# Interface edits in a minibinder against a SnoaL-like domain protein

The starting design was a 90-residue, three-helix minibinder modelled against a SnoaL-like domain protein from Inhella crocodyli.

Target sequence: MQREAPVQGPSDPPRAAPGAPTQRVIEFFESLCPASLPRIGQIYRADASFKDPFNEVTGVDAITAIFRHMFETTEDPRFTVLDVIDDAGQCFLTWNFHFRSIGLRRRDWMIHGASRIEFDSDGLVRRHRDYWDAAEEFYEALPLLGAVLRTIKRQLRAAARESR

Starting design: MEDAFELVRLIEFLEELLEIILAEIEKLQENSDEDDEEAKAEISILIDVATKLLEKIDKIEESGNLESPEAQETRERLRAQLEKVKAKNQ

Predicted starting complex, target first:
Amino acid sequence: MQREAPVQGPSDPPRAAPGAPTQRVIEFFESLCPASLPRIGQIYRADASFKDPFNEVTGVDAITAIFRHMFETTEDPRFTVLDVIDDAGQCFLTWNFHFRSIGLRRRDWMIHGASRIEFDSDGLVRRHRDYWDAAEEFYEALPLLGAVLRTIKRQLRAAARESR
Amino acid sequence: MEDAFELVRLIEFLEELLEIILAEIEKLQENSDEDDEEAKAEISILIDVATKLLEKIDKIEESGNLESPEAQETRERLRAQLEKVKAKNQ
């Protein structure tokens, strides 16, 4: 309770601490690093499912691969959990994910997202779903890329002919 | 969980294409007379492509709840560049 309360006006009551399974998930995410990945079986069932807009996988090994890919493709990735709602063997989290891109450019990025996490009777994660809306925009961009590149190719060919 | 990096990579790639297109527009404008209607029509096509790229980048960022001050700075520069080439093609 004490740790999670931001400095608020006097009218805001303290929130109850999250249940133990939820607290373990929060601590796992906020401390996530390559060294912590081998401990994922203490958080997720071996047969846990994970879903986000791009992936749907089953099994803790597949989930581990997703986290490992994150560390291979970004710099300084980190989660900050913001809102936490426990409810009858599940929780809902909102979070910020901060990272530095390393591809064509090196920039700081922040993503605001949400998760629904369901626990089994032993408090291990059995289902984990991330919500963010970009999947349709990503897939819709792929045909546009093709059209753009074809347009550029035609214009460059025309310009080359004129310039000799 | 973290496929947002793929969205960031797509954004950065689309930005690179936008920069290439804007540079080509400026090159064509430098090498043509204001009376060259064929060049103006060709430049107008490239401006339409650049406009669509910029709009798509903005929509991806908004839909993904993505924020980057560095990317915003680049976007403002590219937006200003696009408006400049549009005005010159009038």
């Amino acid at each position: 309770m004490q740790r999670e309360a931001p400095v608020q006006g006097p009218s805001d009551p303290p929130r109850a601490a999250p249940g133990a399974p939820t607290q373990r998930v929060i601590e796992f995410f906020e401390s996530l690093c390559p060294a912590s990945l081998p401990r994922i079986g203490q958080i997720y069932r071996a047969d846990a499912s994970f879903k986000d807009p791009f992936n749907e996988v089953t099994g803790v090994d597949a989930i581990t691969a997703i986290f490992r890919h994150m560390f291979e493709t970004t710099e300084d990735p980190r989660f900050t959990v913001l809102d936490v709602i426990d409810d009858a063997g599940q929780c809902f989290l909102t979070w910020n994910f901060h990272f530095r891109s390393i591809g064509l450019r090196r920039r700081d990025w922040m993503i605001h997202g949400a998760s629904r996490i369901e626990f089994d009777s032993d408090g291990l994660v059995r289902r984990h779903r991330d919500y963010w809306d970009a999947a349709e925009e990503f897939y819709e961009a792929l045909p546009l890329l093709g059209a753009v590149l074809r347009t550029i190719k035609r214009q460059l060919r025309a310009a080359a002919r004129e310039s000799r | 969980m973290e496929d947002a990096f793929e969205l960031v990579r797509l954004i950065e790639f689309l930005e690179e294409l936008l920069e290439i297109i804007l540079a080509e527009i400026e090159k064509l404008q430098e090498n043509s007379d204001e009376d060259d209607e064929e060049a103006k029509a060709e430049i107008s096509i490239l401006i339409d492509v650049a406009t669509k790229l910029l709009e798509k980048i903005d929509k991806i960022e908004e839909s993904g709840n993505l924020e980057s001050p560095e990317a915003q700075e680049t976007r403002e520069r590219l937006r200003a560049q696009l408006e400049k080439v549009k005005a010159k093609n009038q």

The binder's N-terminus and first helix lay against an aromatic target surface that included F54, F99, W109 and W132, while glutamates further along paired with target R105 and R107. The second helix followed the target's helical stretch from E137 to Q155, and the next loop hydrogen-bonded to the backbone of target strand D108–H112. All structures and binding outcomes described here were computed rather than measured.

## Round 1: E2G/E67Y

Swapping in E2G/E67Y gave a stronger predicted binder, which became the working design. Binder E2 had only grazed target I66, whereas glycine formed a backbone hydrogen bond to target D52, perhaps helped by its flexibility. Position 67 kept its backbone bond to target M110. Elsewhere, binder E6 and E12 gained hydrogen bonds to target H69 and W109, respectively.

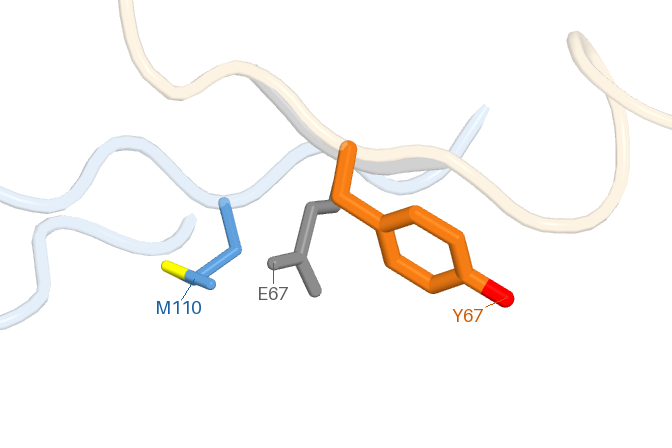
E67Y beside target M110, with the old side chain gray, the new one orange and the target blue. Throughout, dashed lines are the polar contacts of just the one model drawn; the text counts only contacts that most of the models share.

## Round 2: G2V/N65Y

As a result of G2V/N65Y, predicted affinity was essentially unchanged, and neither edit was kept. Valine traded the backbone bond to target D52 for one to N55 and packed against target F54 and F138, but binder M1 lost packing, possibly offsetting this. Tyrosine preserved the contacts of binder N65 with target H112.

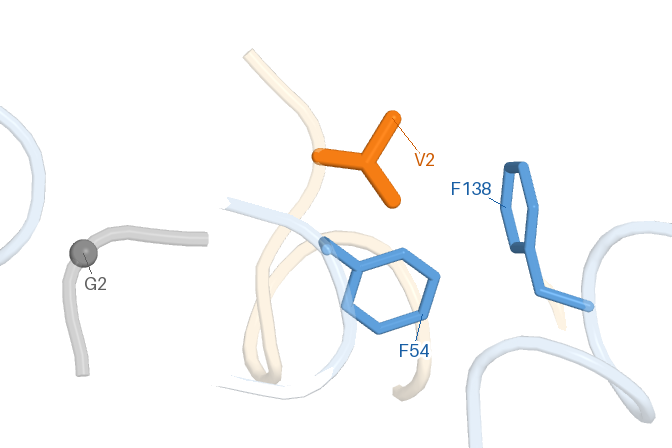
G2V near target F54 and F138, with the old binder superimposed on the new pose.

## Round 3: V49L

V49L was flagged as probably tighter in the prediction and was carried forward. Leucine retained valine's contact with target V148 and also reached T151, suggesting that the longer hydrophobic side chain better spanned the gap between the helices.

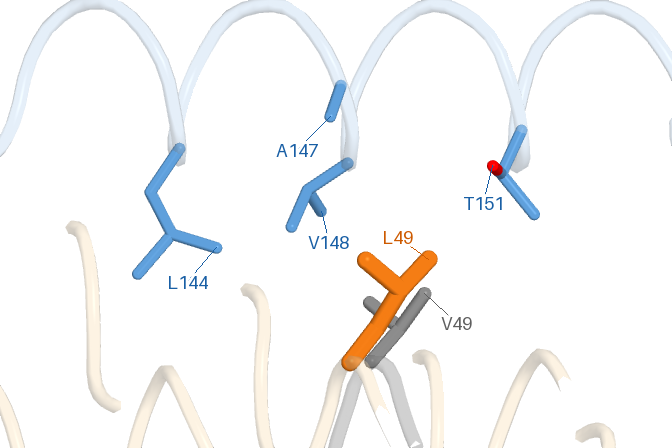
V49L with target L144, A147, V148 and T151.

## Round 4: L53I/K56M

The L53I/K56M mutant looked like a step backward in modelled binding and was discarded. Isoleucine still touched target V148 but lost L144. Methionine preserved lysine's packing against target A141 and L144 but could not replace its salt bridges to E137 and E140. Either loss could have contributed.

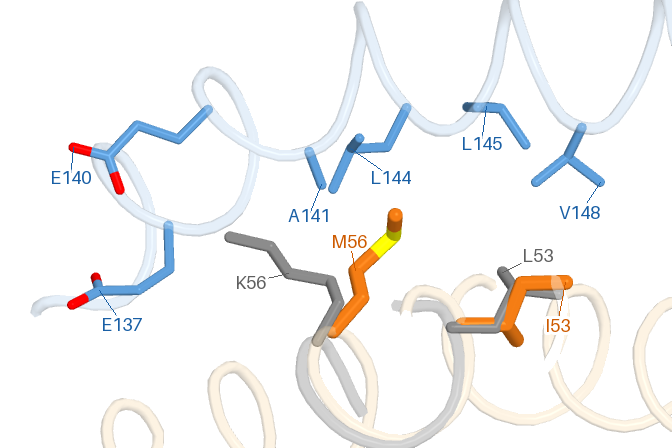
L53I/K56M with target E137, E140, A141, L144, L145 and V148.

## Round 5: E15L/K56F

When introduced into the working design, E15L/K56F impaired predicted binding and was not kept. Binder position 15 lost its salt bridges to target R105 and R107, and position 56 lost those to target E137 and E140. Both hydrophobic replacements of K56 thus accompanied a decline, suggesting that its charge mattered, although neither was tested alone.

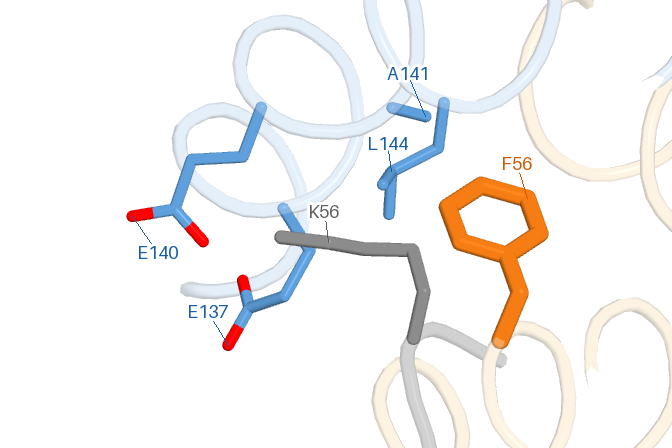
K56F with target E137, E140, A141 and L144.

## Round 6: E12K/F13L/E70D

Benchmarked against the working design, E12K/F13L/E70D ranked far lower for predicted binding and was dropped. Lysine gave up glutamate's hydrogen bonds to target S101 and W109 and placed a positive charge near target R105. Binder L13 lost target L104, and the shorter D70 no longer bonded to the backbone of target D108. The penalty could not be assigned to any single edit.

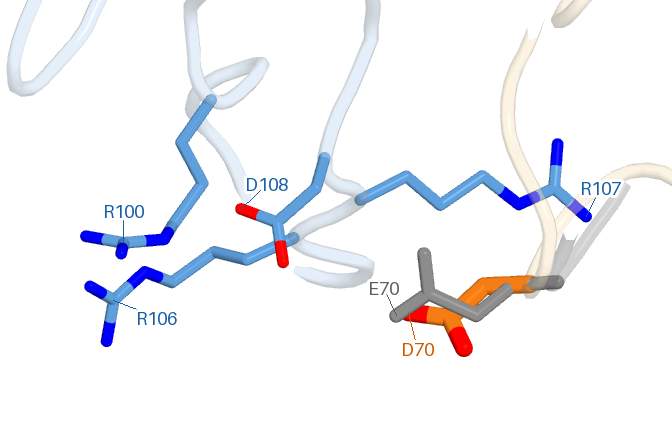
E70D with target R100, R106, R107 and D108.

## Round 7: L10I/E70D/A71L

Swapping in L10I/E70D/A71L left a much weaker predicted binder, so the working design stood. Beforehand, binder L10 had touched target F138, while binder E70 and A71 lay against target R107–W109. The variant could not be placed reliably, leaving no new contacts to explain the result. E70D had appeared in two large declines, but never alone.

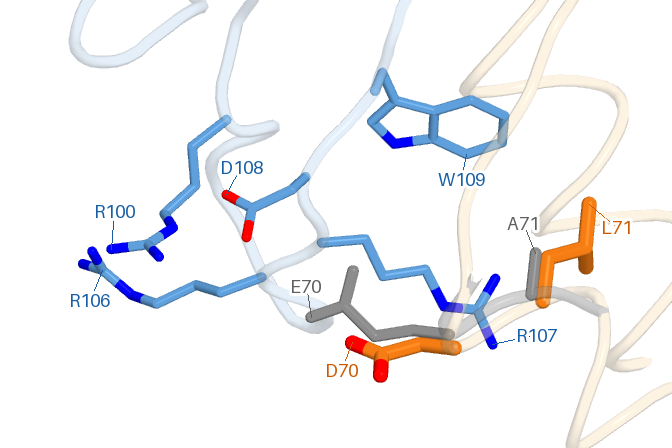
E70D/A71L with target R100, R106, R107, D108 and W109.

## Round 8: D3S/K52A/L66M

With D3S/K52A/L66M, predicted affinity rose, and all three edits entered the working design. Serine hydrogen-bonded to target D52 instead of N55 and packed against W132 as well as F54. A neutral hydroxyl plausibly suited this acidic neighbor better than a carboxylate, though the edit was not isolated. Binder A52 still touched target L144, and M66 retained target W109 and I111.

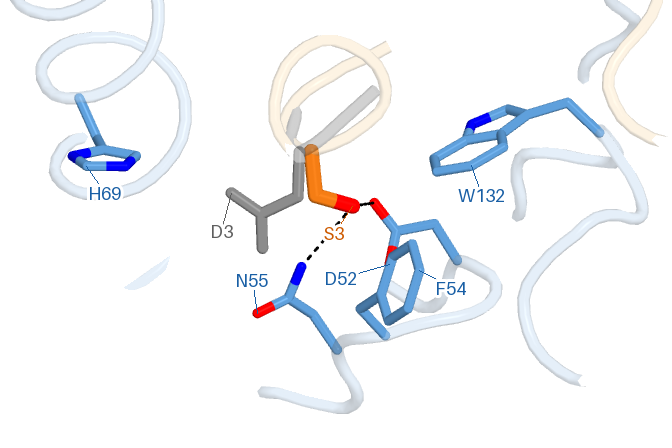
D3S with target D52, F54, N55, H69 and W132.

## Round 9: E12W

E12W was flagged as probably looser in the model and was rejected. Tryptophan packed against target L104 and R105 but sacrificed the hydrogen bonds to S101 and W109. Together with the variant containing E12K, this suggested a preference for a hydrogen-bond acceptor at this site.

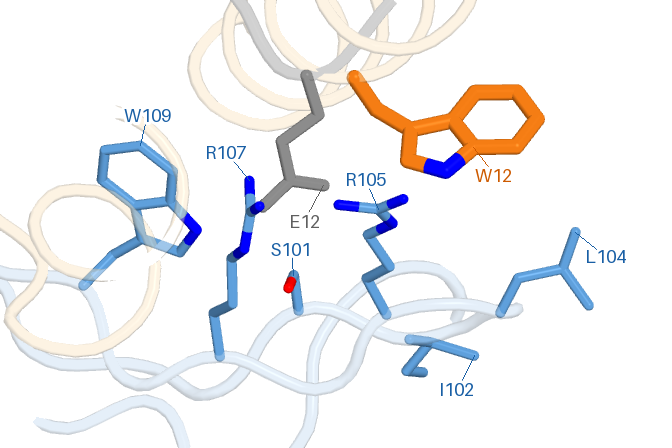
E12W with target S101, I102, L104, R105, R107 and W109.

## Round 10: I60L

The I60L mutant looked neutral for predicted binding, and isoleucine was retained. Both isomers rested against target E137, so side-chain branching appeared to matter little here.

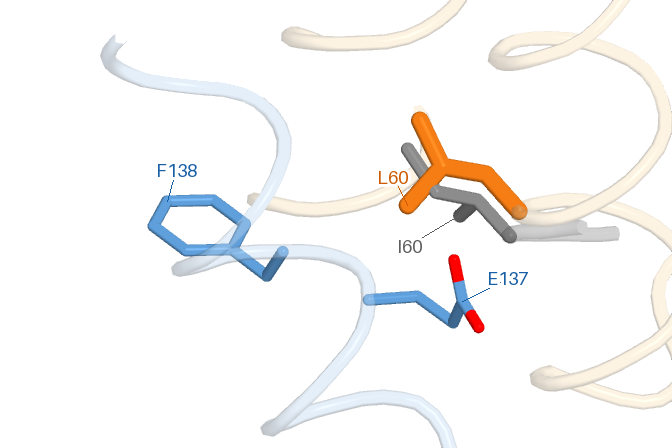
I60L with target E137 and F138.

## Round 11: E15D/K59Y/S68D

Introducing E15D/K59Y/S68D severely impaired modelled binding, and the edits were set aside. Binder E15 had paired with target R105 and R107, K59 had touched target E137, and S68 had bonded to the backbone of target D108. Shortening one acid and placing another beside D108 may have been costly, but the variant had no dependable binding geometry to support either explanation.

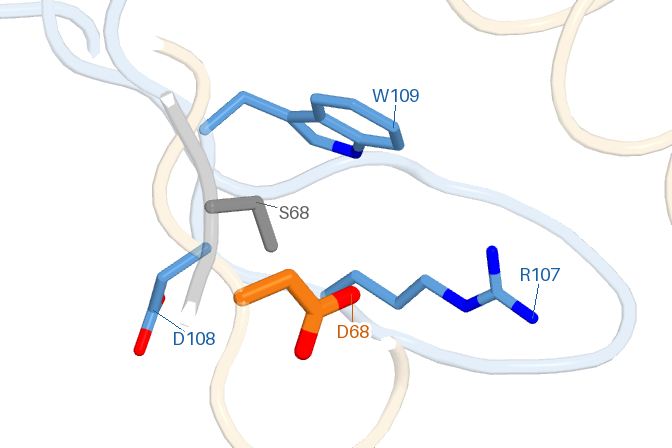
S68D with target R107, D108 and W109.

## Round 12: Y67N

Compared with the working design, Y67N ranked about equally for predicted binding and was not adopted. Asparagine kept the bond to target M110, an interaction between backbones that needed no particular side-chain group.

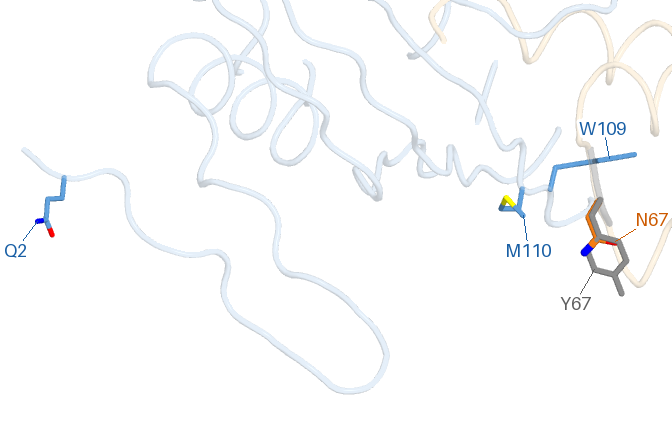
Y67N with target Q2, W109 and M110.

## Round 13: A4D/I60T/A71G

Substituting A4D/I60T/A71G left computed binding much the same, and the working design was unchanged. Aspartate gained a hydrogen bond to target W132 but approached the negative charge of target D52, effects that may have cancelled. Threonine maintained contact with target E137, while glycine gave up most of alanine's packing against target R107 and W109.

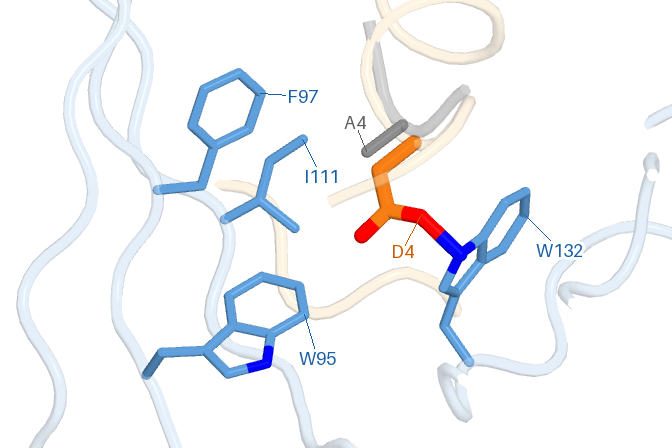
A4D with target W95, F97, I111 and W132.

## Round 14: Y67E

With Y67E, predicted affinity was neither appreciably gained nor lost, so tyrosine stayed. The backbone bond to target M110 again persisted. Because this edit restored the starting residue, it pointed to E2G as the likelier source of the gain in round 1.

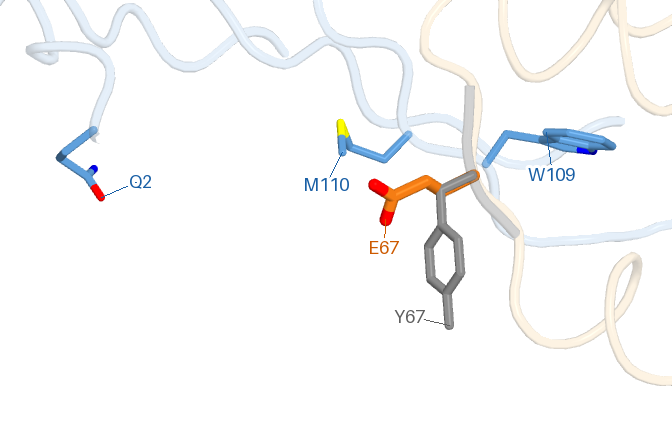
Y67E with target Q2, W109 and M110.

## Round 15: F5Y/E16V/I21L

F5Y/E16V/I21L emerged as probably tighter in the prediction and was adopted. Tyrosine kept most of phenylalanine's packing and added a hydrogen bond to the backbone of target M70. Binder G2 and S3 also gained backbone bonds to target D130 and D52, respectively. Meanwhile, position 16 lost its salt bridge to target R105, and position 21 its contact with target V148. The N-terminal gains may have outweighed these losses, but the edits were not separated.

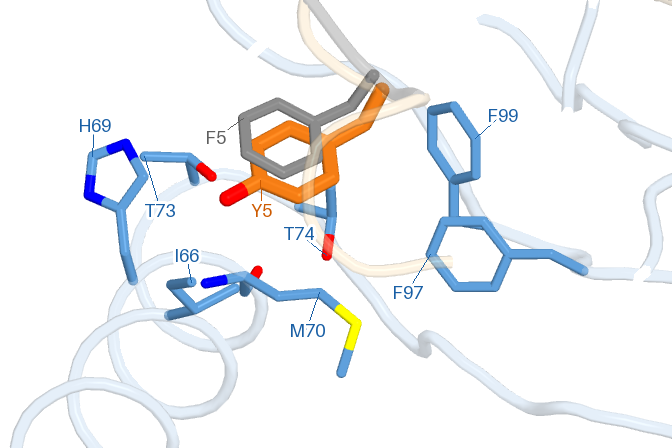
F5Y with target I66, H69, M70, T73, T74, F97 and F99.

## Resulting design and target preferences

The best design carried E2G/D3S/F5Y/E16V/I21L/V49L/K52A/L66M/E67Y. It ranked far above the start for predicted binding, with a confidently modelled interface.

Final design: MGSAYELVRLIEFLEVLLEILLAEIEKLQENSDEDDEEAKAEISILIDLATALLEKIDKIEESGNMYSPEAQETRERLRAQLEKVKAKNQ

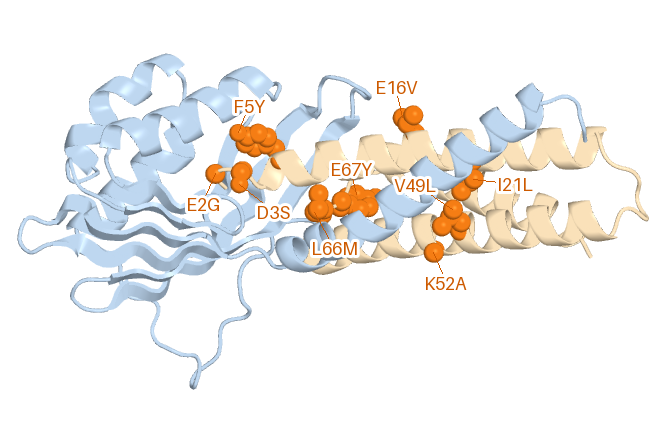
The final complex, with the target pale blue, the binder pale orange and side chains that differ from the start as orange spheres.

At the binder's N-terminus, the predictions favored hydrogen bonding near target D52, with a small, neutral polar residue at position 3. Binder Y5, L7, V8 and L10 covered the target's aromatic surface. Along the second helix, the preferred designs had leucine at positions 49 and 53, facing target L144, V148 and T151.

Around this packing, the predictions favored polar and charged partners: binder E12 for target S101 and W109, binder E15 for target R105 and R107, and binder K56 for target E137 and E140. The binder loop at 65–68 held the target strand largely through backbone bonds. Positions 60 and 67 tolerated varied side chains, and the salt bridge from position 16 appeared dispensable.

The clearest change to avoid was trading the hydrogen bonds of binder E12 for aromatic bulk. On the weaker evidence of combined edits, the predictions also disfavored making K56 hydrophobic, removing or shortening the acid at 15, shortening E70, and placing an acid at 68 or a bulky residue at 71.